# Fitting an antibody to a DUF402 protein

A tryptophan, with its broad indole ring, sits on a strand near the start of our target, a DUF402 domain-containing protein from Actinomycetes. It belongs to a site of strands and loops, against which we compare variants of an antibody Fv.

Target sequence: MRCYWDEDDIWFHFEVNAEGWVTRQIELQGPELTPIAAASLDEDDHRFGMTAELPVQEWEGHDPEQLTAEEFEQLWDMARRQIAARPA

Starting antibody: VH: EVQLVQSGAEVKKPGSSVKVSCKASGYNFTNVLIHWVRQAPGQGLEWIGEIRPVFDKTNYNQKFKDRATLTVDKSTSTAYMELSSLRSEDTAVYYCARFFYDFPPSAGFDIWGQGTLVTVSS VL: DIQMTQSPSSVSASVGDRVTITCKASQGIYYYLAWYQQKPGKSPKLLIYAASKLASGVPSRFSDSGSGTDFTLTISSLQPEDFATYFCQQSWSRGLTFGGGTKVEIK

Modelled complex:
Amino acid sequence: MRCYWDEDDIWFHFEVNAEGWVTRQIELQGPELTPIAAASLDEDDHRFGMTAELPVQEWEGHDPEQLTAEEFEQLWDMARRQIAARPA
Amino acid sequence: EVQLVQSGAEVKKPGSSVKVSCKASGYNFTNVLIHWVRQAPGQGLEWIGEIRPVFDKTNYNQKFKDRATLTVDKSTSTAYMELSSLRSEDTAVYYCARFFYDFPPSAGFDIWGQGTLVTVSS
Amino acid sequence: DIQMTQSPSSVSASVGDRVTITCKASQGIYYYLAWYQQKPGKSPKLLIYAASKLASGVPSRFSDSGSGTDFTLTISSLQPEDFATYFCQQSWSRGLTFGGGTKVEIK
């Protein structure tokens, strides 16, 4: 699923498990949809950001749009490559 | 109403261990990360590590990885930080804090414990 | 890990002054920056998160500008209750790190 955060012009994209926990999270910023995060739950690689801490049923004030698994995987692969290619 | 209440001050000898408790109230303890941060006298803040109570999943600052142990008791909504092989430079105020990263972005330590002074002296 | 460099280490100011504090990250952290206020003997208090958002109950005289690596906390008109130490903190990587702090003192 995805949600828009207009104050920082960020699209958030989430993979959610059956218990409602975010297992992967993509953040795209600005008009060019620049990847700024592509985080996995429990991953230690700090380049890729963090996943949300609350299960989605506890979230407030959001308006989610659904994504297919294919749409999510394409964004995930692109975001991971672009973030990994950036200078440290 | 949302509170983190820590155990009292401790005086320890070098080479010993300390276990600081942090009892949470007023929110769903299992859903939010608990972090431990310390502050040596007159110094800045240093992150020790985090625990996600629902999964009992920990991440540590590399500096502390061999000496620090973070645990939780979900039945009492209490987090614990144990630091072993204490040295004089471990003298500090130890804080637990609730870190909240979520959608929309709410990143930061919004609730802090009152702090626990640990003094390591011979 | 990501180093956070704050300057100045202290500033002397009068009530009503505009105070600026800078924080520089050793690499880009996008909007993953928070600011804290700490008074002697007290726990830190969250002022600003996500590089722009005021925490609940924080006066509008506090603001942040910047992104990426360079951030500035501004107190537009210093009040008596604002004499404290201020810390920045990055949350981009899990190894969370804090700036060294800036003490705001009475002139």
């Amino acid at each position: 699923m995805r949600c828009y955060w207009d104050e920082d012009d960020i699209w958030f994209h989430f993979e959610v498990n059956a218990e409602g926990w975010v297992t992967r999270q993509i953040e795209l910023q600005g008009p060019e949809l620049t990847p700024i995060a592509a985080a996995s739950l429990d991953e230690d690689d700090h380049r890729f950001g963090m996943t949300a801490e609350l299960p989605v049923q506890e979230w407030e004030g959001h308006d989610p749009e659904q994504l297919t698994a294919e749409e999510f995987e394409q964004l995930w692969d692109m975001a991971r490559r672009q973030i990994a290619a950036r200078p440290a | 109403e949302v509170q983190l209440v820590q155990s009292g001050a401790e005086v320890k000898k070098p080479g010993s261990s300390v276990k600081v408790s942090c009892k949470a109230s007023g929110y769903n303890f299992t859903n939010v990360l608990i972090h431990w941060v310390r502050q040596a006298p007159g110094q800045g803040l240093e992150w020790i590590g985090e625990i996600r109570p629902v999964f009992d999943k920990t991440n540590y600052n590399q500096k502390f990885k061999d000496r620090a142990t973070l645990t939780v008791d979900k039945s009492t909504s209490t987090a614990y930080m144990e630091l072993s092989s204490l040295r004089s430079e471990d003298t500090a105020v130890y804080y637990c804090a609730r870190f909240f990263y979520d959608f929309p972005p709410s990143a930061g330590f919004d609730i802090w414990g009152q702090g626990t002074l640990v003094t390591v002296s011979s | 890990d990501i180093q956070m460099t704050q300057s100045p280490s202290s500033v002397s100011a009068s009530v009503g002054d505009r105070v600026t504090i800078t924080c520089k990250a050793s690499q880009g952290i996008y909007y993953y920056l928070a600011w804290y206020q700490q008074k002697p003997g007290k726990s830190p208090k969250l002022l600003i998160y996500a590089a722009s958002k005021l925490a609940s109950g924080v006066p509008s005289r506090f603001s942040d500008s910047g992104s990426g690596t360079d951030f500035t906390l501004t107190i537009s008109s210093l009040q008596p209750e604002d004499f404290a130490t201020y810390f920045c903190q990055q949350s981009w990587s899990r190894g969370l790190t804090f700036g060294g702090g800036t003490k705001v003192e009475i002139k």

Every structure and outcome here reflects a computer model's reading of the interface, and none is measured. Each round changes the template, the best design so far. Antibody residues are marked heavy or light, and numbering is sequential along each chain.

## The heavy-chain H2 and H3 loops

Round 1: What does R to L at heavy position 52, in CDR-H2, do?

Result: It comes out behind in the prediction. A positive charge is lost, but neither design can be placed reliably on the target, so no contact explains why.

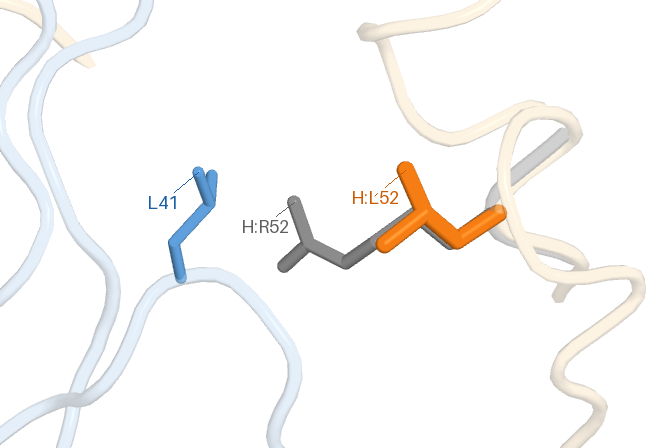
R to L at heavy position 52 near target L41, with the old side chain (gray) overlaid on the new pose, the new one orange and the target blue. Dashes in these pictures mark polar contacts in a single prediction; the text goes by what most predictions agree on, which may be fewer bonds.

Round 2: How does Y to W at heavy position 101, in CDR-H3, fare?

Result: The prediction is about level. With the larger ring, the binding mode stays uncertain.

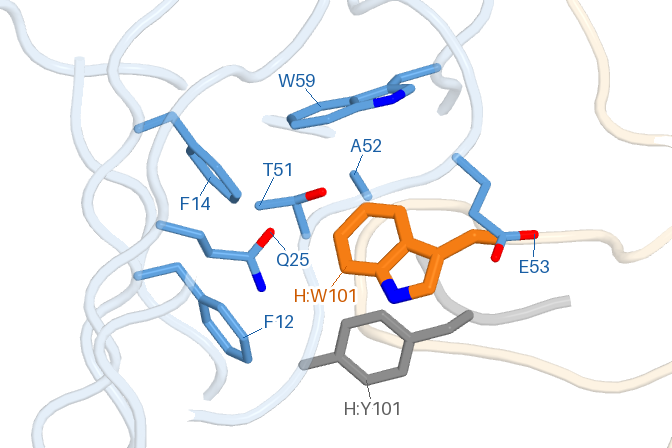
Y to W at heavy position 101, near target F12, Q25 and E53.

Round 3: What about D to Y at heavy position 102?

Result: Expected affinity hardly moves. Trading an acid for a ring leaves the docking unresolved.

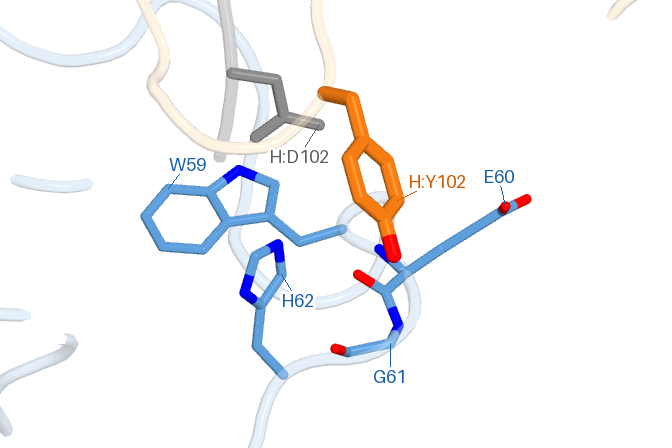
D to Y at heavy position 102, overlaid near target W59 and E60.

Round 4: What follows from P to G at heavy position 105?

Result: The change is expected to reduce affinity. Glycine may loosen a loop that proline restrains, though no dependable structure confirms this.

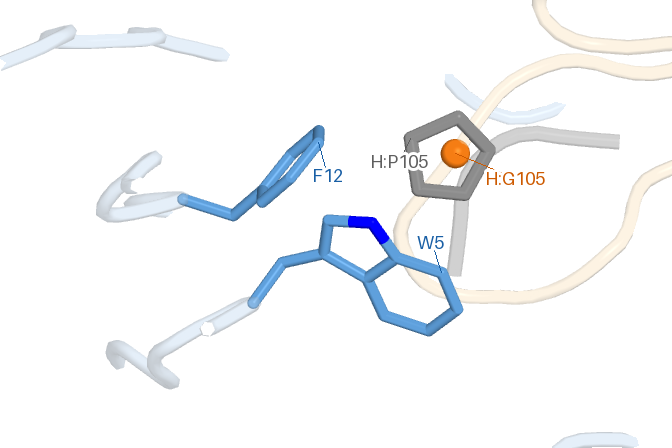
P to G at heavy position 105, near target W5 and F12.

Round 5: Does F to N at heavy position 100 matter?

Result: The designs roughly tie in the prediction. Neither ring nor amide gives a clear placement.

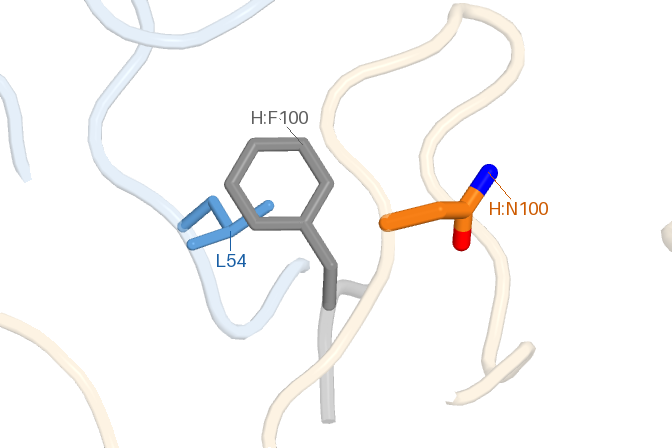
F to N at heavy position 100, overlaid near target L54.

## Loops on both chains

Round 6: What does G to A at light position 95, in CDR-L3, do?

Result: Predicted affinity stays about the same. The added methyl group leaves the antibody's orientation in doubt.

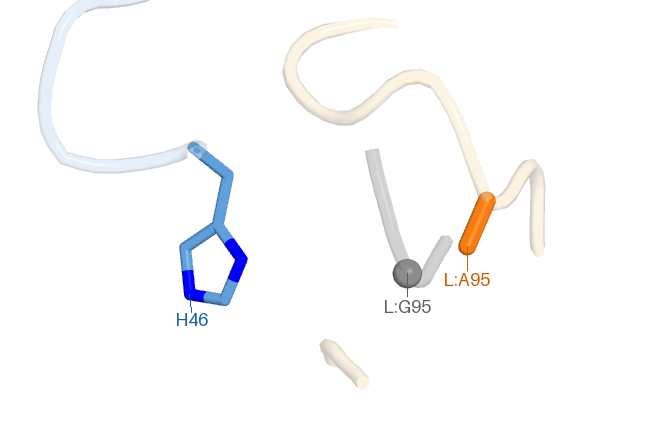
G to A at light position 95, near target H46.

Round 7: What if R to Y at heavy position 52 joins Y to D at light position 31 and S to G at light position 93?

Result: The trio falls behind in the prediction. It makes the antibody more negative, which may suit this acidic target poorly, but the contacts are too uncertain to tell. The start remains the template.

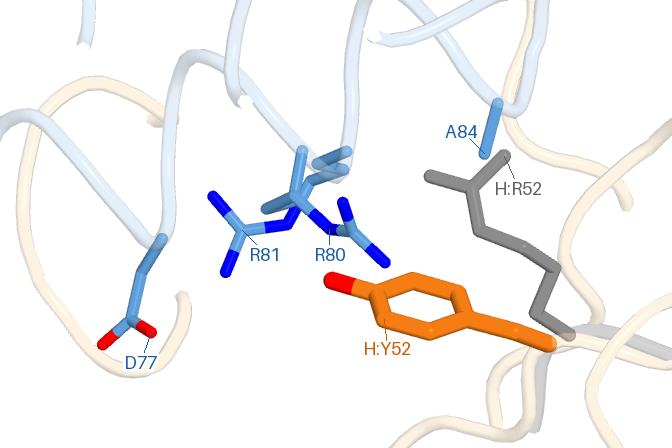
R to Y at heavy position 52, overlaid near target D77, R80 and R81.

Round 8: How about V to Y at heavy position 32, D to Q at heavy position 102 and Y to R at light position 31?

Result: The modelled interface improves greatly, and this becomes the template. The antibody now has a well-defined placement. Heavy Y32, in CDR-H1, rests against target L54. Heavy Q102 meets target L54, W59 and E60, and hydrogen bonds to the E60 backbone. Light R31, in CDR-L1, forms a salt bridge with target D8.

Removing an acid near target E60 and adding a base near D8 both make electrostatic sense, but no single change can take the credit.

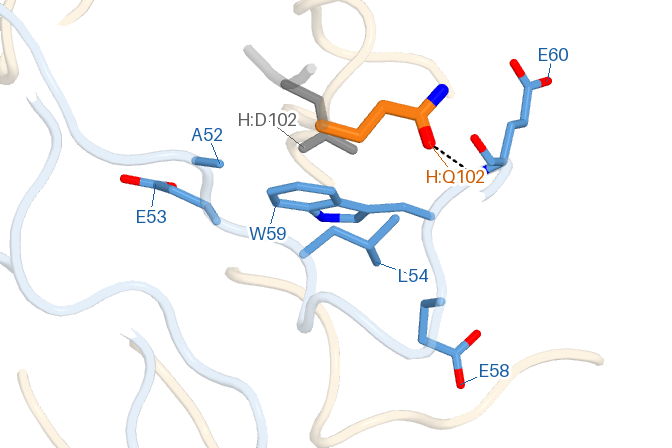
D to Q at heavy position 102, near target L54, W59 and E60.

## The H3 and L3 loops

Round 9: What comes of P to Y at heavy position 104?

Result: The modelled interface deteriorates sharply. Proline only grazes target E60, yet with tyrosine the complex loses its reliable placement. The loop may need proline's shape, or lack room for a large ring.

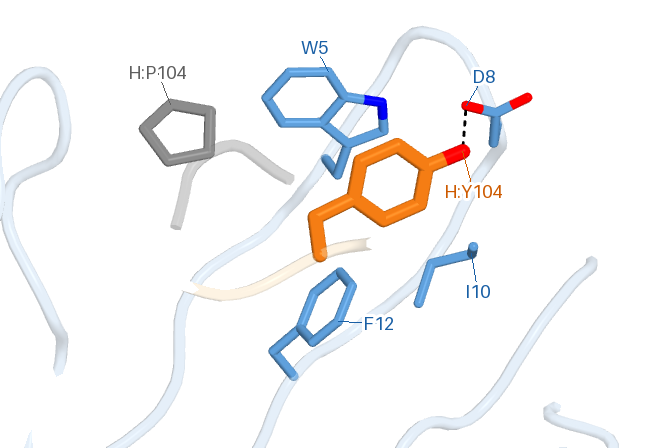
P to Y at heavy position 104, overlaid near target W5, D8 and I10.

Round 10: And S to V at light position 91?

Result: This is expected to enhance affinity, and it enters the template. Both residues merely brush target M50, so contacts do not explain the gain. Branched valine might steady CDR-L3 from within.

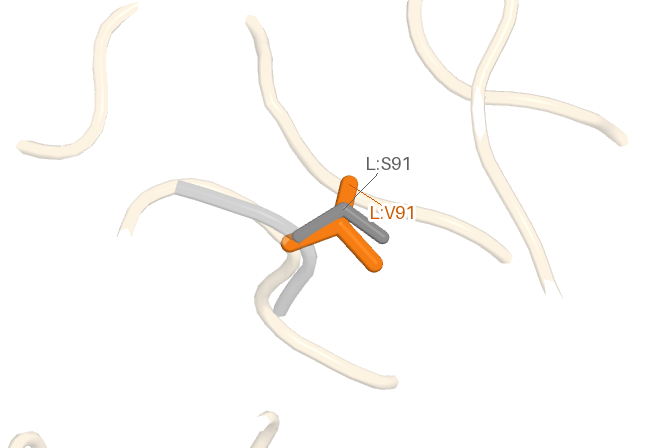
S to V at light position 91, with no target residue close enough to draw.

## The hydrophobic side chains of the site

Round 11: What does Y to L at light position 30, in CDR-L1, do?

Result: Leucine comes out behind in the prediction. Both side chains lie against target I36, leaving the cause unclear. A flat ring may cover that strand residue better.

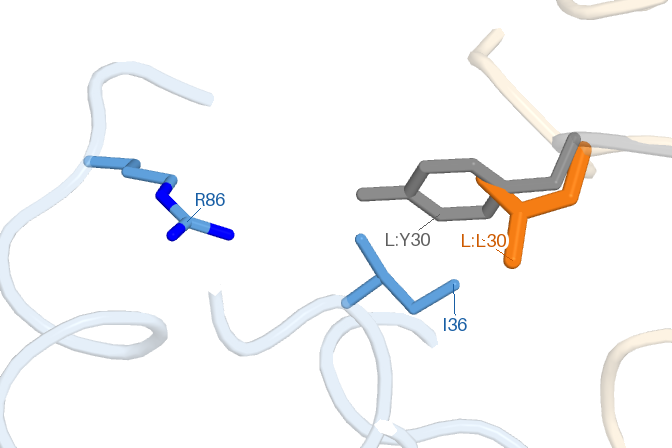
Y to L at light position 30, near target I36 and R86.

Round 12: How does F to V at heavy position 55 fare?

Result: The modelled interface holds about steady, and the template stays. A glancing contact with target W21 disappears while heavy R52 settles against that tryptophan, perhaps compensating.

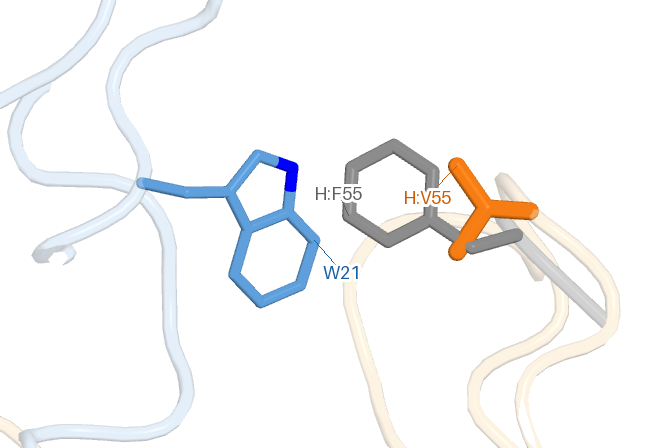
F to V at heavy position 55, near target W21.

Round 13: What about A to F at light position 51, in CDR-L2?

Result: Phenylalanine comes out ahead in the prediction and is carried forward. Alanine makes no consistent contact, whereas the ring reaches target W5 and I10. Covering these hydrophobic strand residues probably explains the gain.

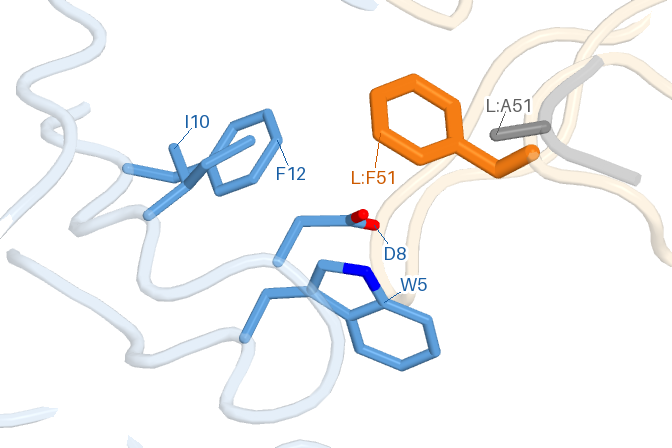
A to F at light position 51, near target W5 and I10.

## The acidic loops and aromatic strands

Round 14: What happens with L to S at heavy position 33, R to L at heavy position 52 and F to A at light position 51?

Result: The modelled interface deteriorates. Heavy S33 hydrogen bonds to target E53 where leucine packed. Heavy L52 gives up arginine's salt bridges to target D42 and E53 for faint contacts, and light A51 no longer reaches target W5 and I10.

Light R94 also loses its bridge to target D42, and heavy E50 ends up near the like-charged target E53. Lost charge pairing and lost packing plausibly share the blame.

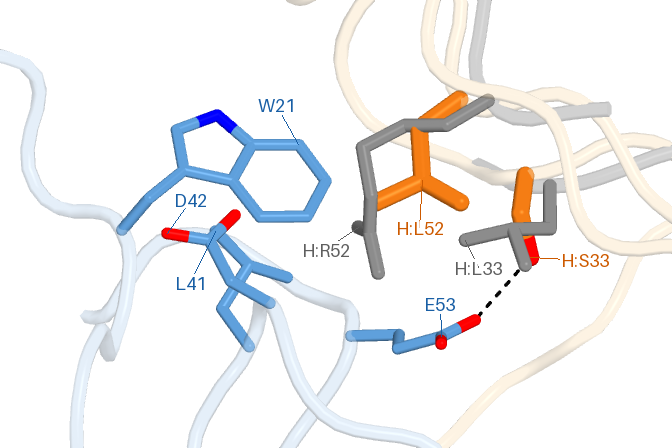
R to L at heavy position 52 and L to S at heavy position 33, near target W21, D42 and E53.

Round 15: What does P to W at heavy position 105 do?

Result: It is expected to reduce affinity severely. Tryptophan keeps proline's contacts with target W5 and F12 and adds F14, Q25 and A52. New hydrogen bonds appear elsewhere, but heavy Q102 loses its bonds to target E60, and heavy F100 leaves target L54. Since tiny glycine also fares poorly here, proline's hold on loop shape is a likelier explanation than size alone.

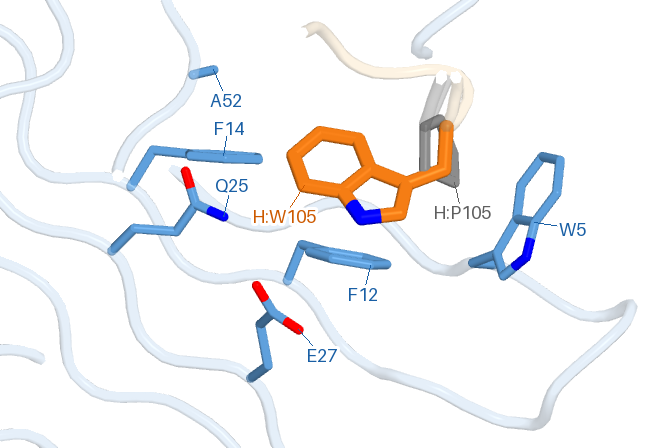
P to W at heavy position 105, near target W5, F12 and F14.

Round 16: How about R to L at heavy position 52, Y to F at heavy position 101 and F to A at light position 51?

Result: This set lands far behind in the prediction. Heavy L52 leans on target W21, but the salt bridges and light-chain packing lost in round 14 vanish again, despite a new bridge from heavy K57 to target D42.

Heavy F101 keeps tyrosine's packing along target M50 to E53 and its backbone bonds, but cannot hydrogen bond to target Q25. That may explain the steeper fall, although the change is not isolated and tryptophan here makes little difference in the poorly placed starting design.

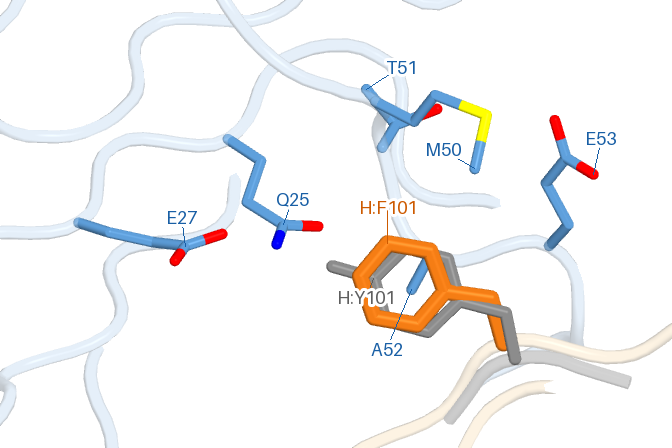
Y to F at heavy position 101, near target Q25, M50 and E53.

Round 17: Does F to M at heavy position 100 matter?

Result: Expected affinity is little changed, so the template stays. Contact with target L54 fades, as does a hydrogen bond from heavy Q102 to target E60. Neither appears essential.

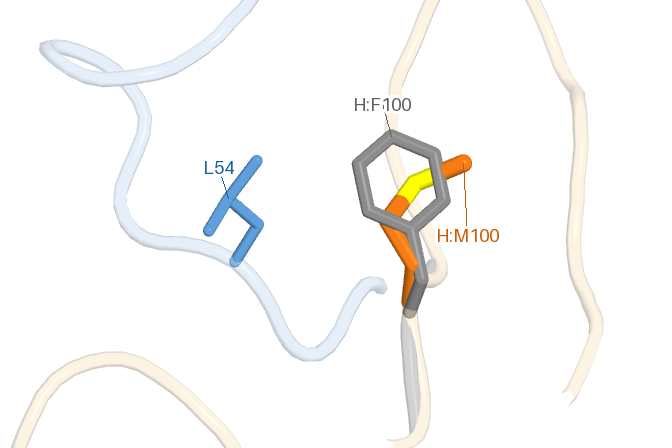
F to M at heavy position 100, near target L54.

Round 18: What does K to H at heavy position 57, in CDR-H2, do?

Result: The prediction is roughly even, and lysine stays. Both residues touch target D42, and histidine adds a hydrogen bond without evident benefit, perhaps because it only replaces one to water.

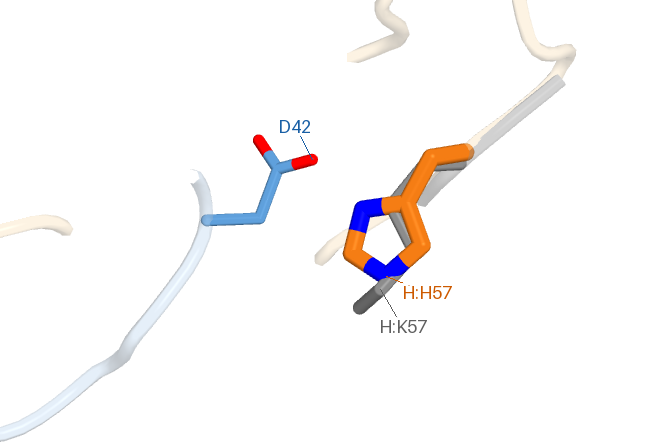
K to H at heavy position 57, near target D42.

## The whole interface

The best design is the round 13 template, far ahead of the start in the prediction. It carries heavy Y32 and Q102 with light R31, F51 and V91.

Final antibody: VH: EVQLVQSGAEVKKPGSSVKVSCKASGYNFTNYLIHWVRQAPGQGLEWIGEIRPVFDKTNYNQKFKDRATLTVDKSTSTAYMELSSLRSEDTAVYYCARFFYQFPPSAGFDIWGQGTLVTVSS VL: DIQMTQSPSSVSASVGDRVTITCKASQGIYRYLAWYQQKPGKSPKLLIYAFSKLASGVPSRFSDSGSGTDFTLTISSLQPEDFATYFCQQVWSRGLTFGGGTKVEIK

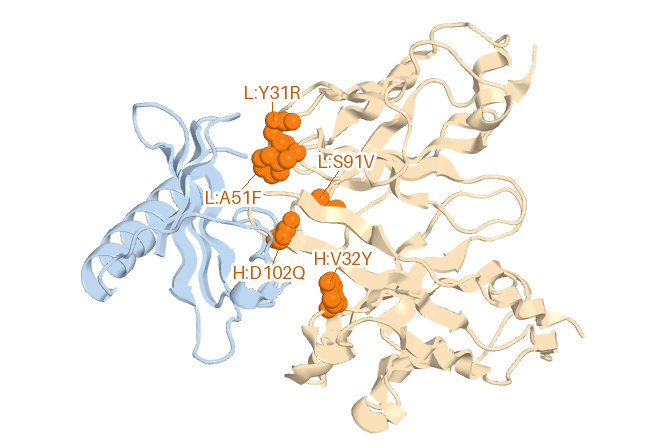
The final complex, with the target pale blue, the antibody pale orange and side chains that differ from the start as orange spheres.

The predictions favor hydrophobic cover for the target's strands, with heavy F103, heavy P105 and light F51 around target W5. Along the target loop from M50 to L54, they favor aromatic residues that also pair backbone to backbone, as heavy Y101 and light W92 do.

The target's acids suit basic or polar partners: heavy R52 and light R94 for target D42 and E53, light R31 for target D8, and heavy Q102 for target E60. Tyrosine is preferred at light position 30 and valine at light position 91, while heavy positions 55, 57 and 100 tolerate the changes tried.

The predictions discourage removing positive charge opposite those acids or replacing the prolines at heavy positions 104 and 105, even with a residue that touches more of the target.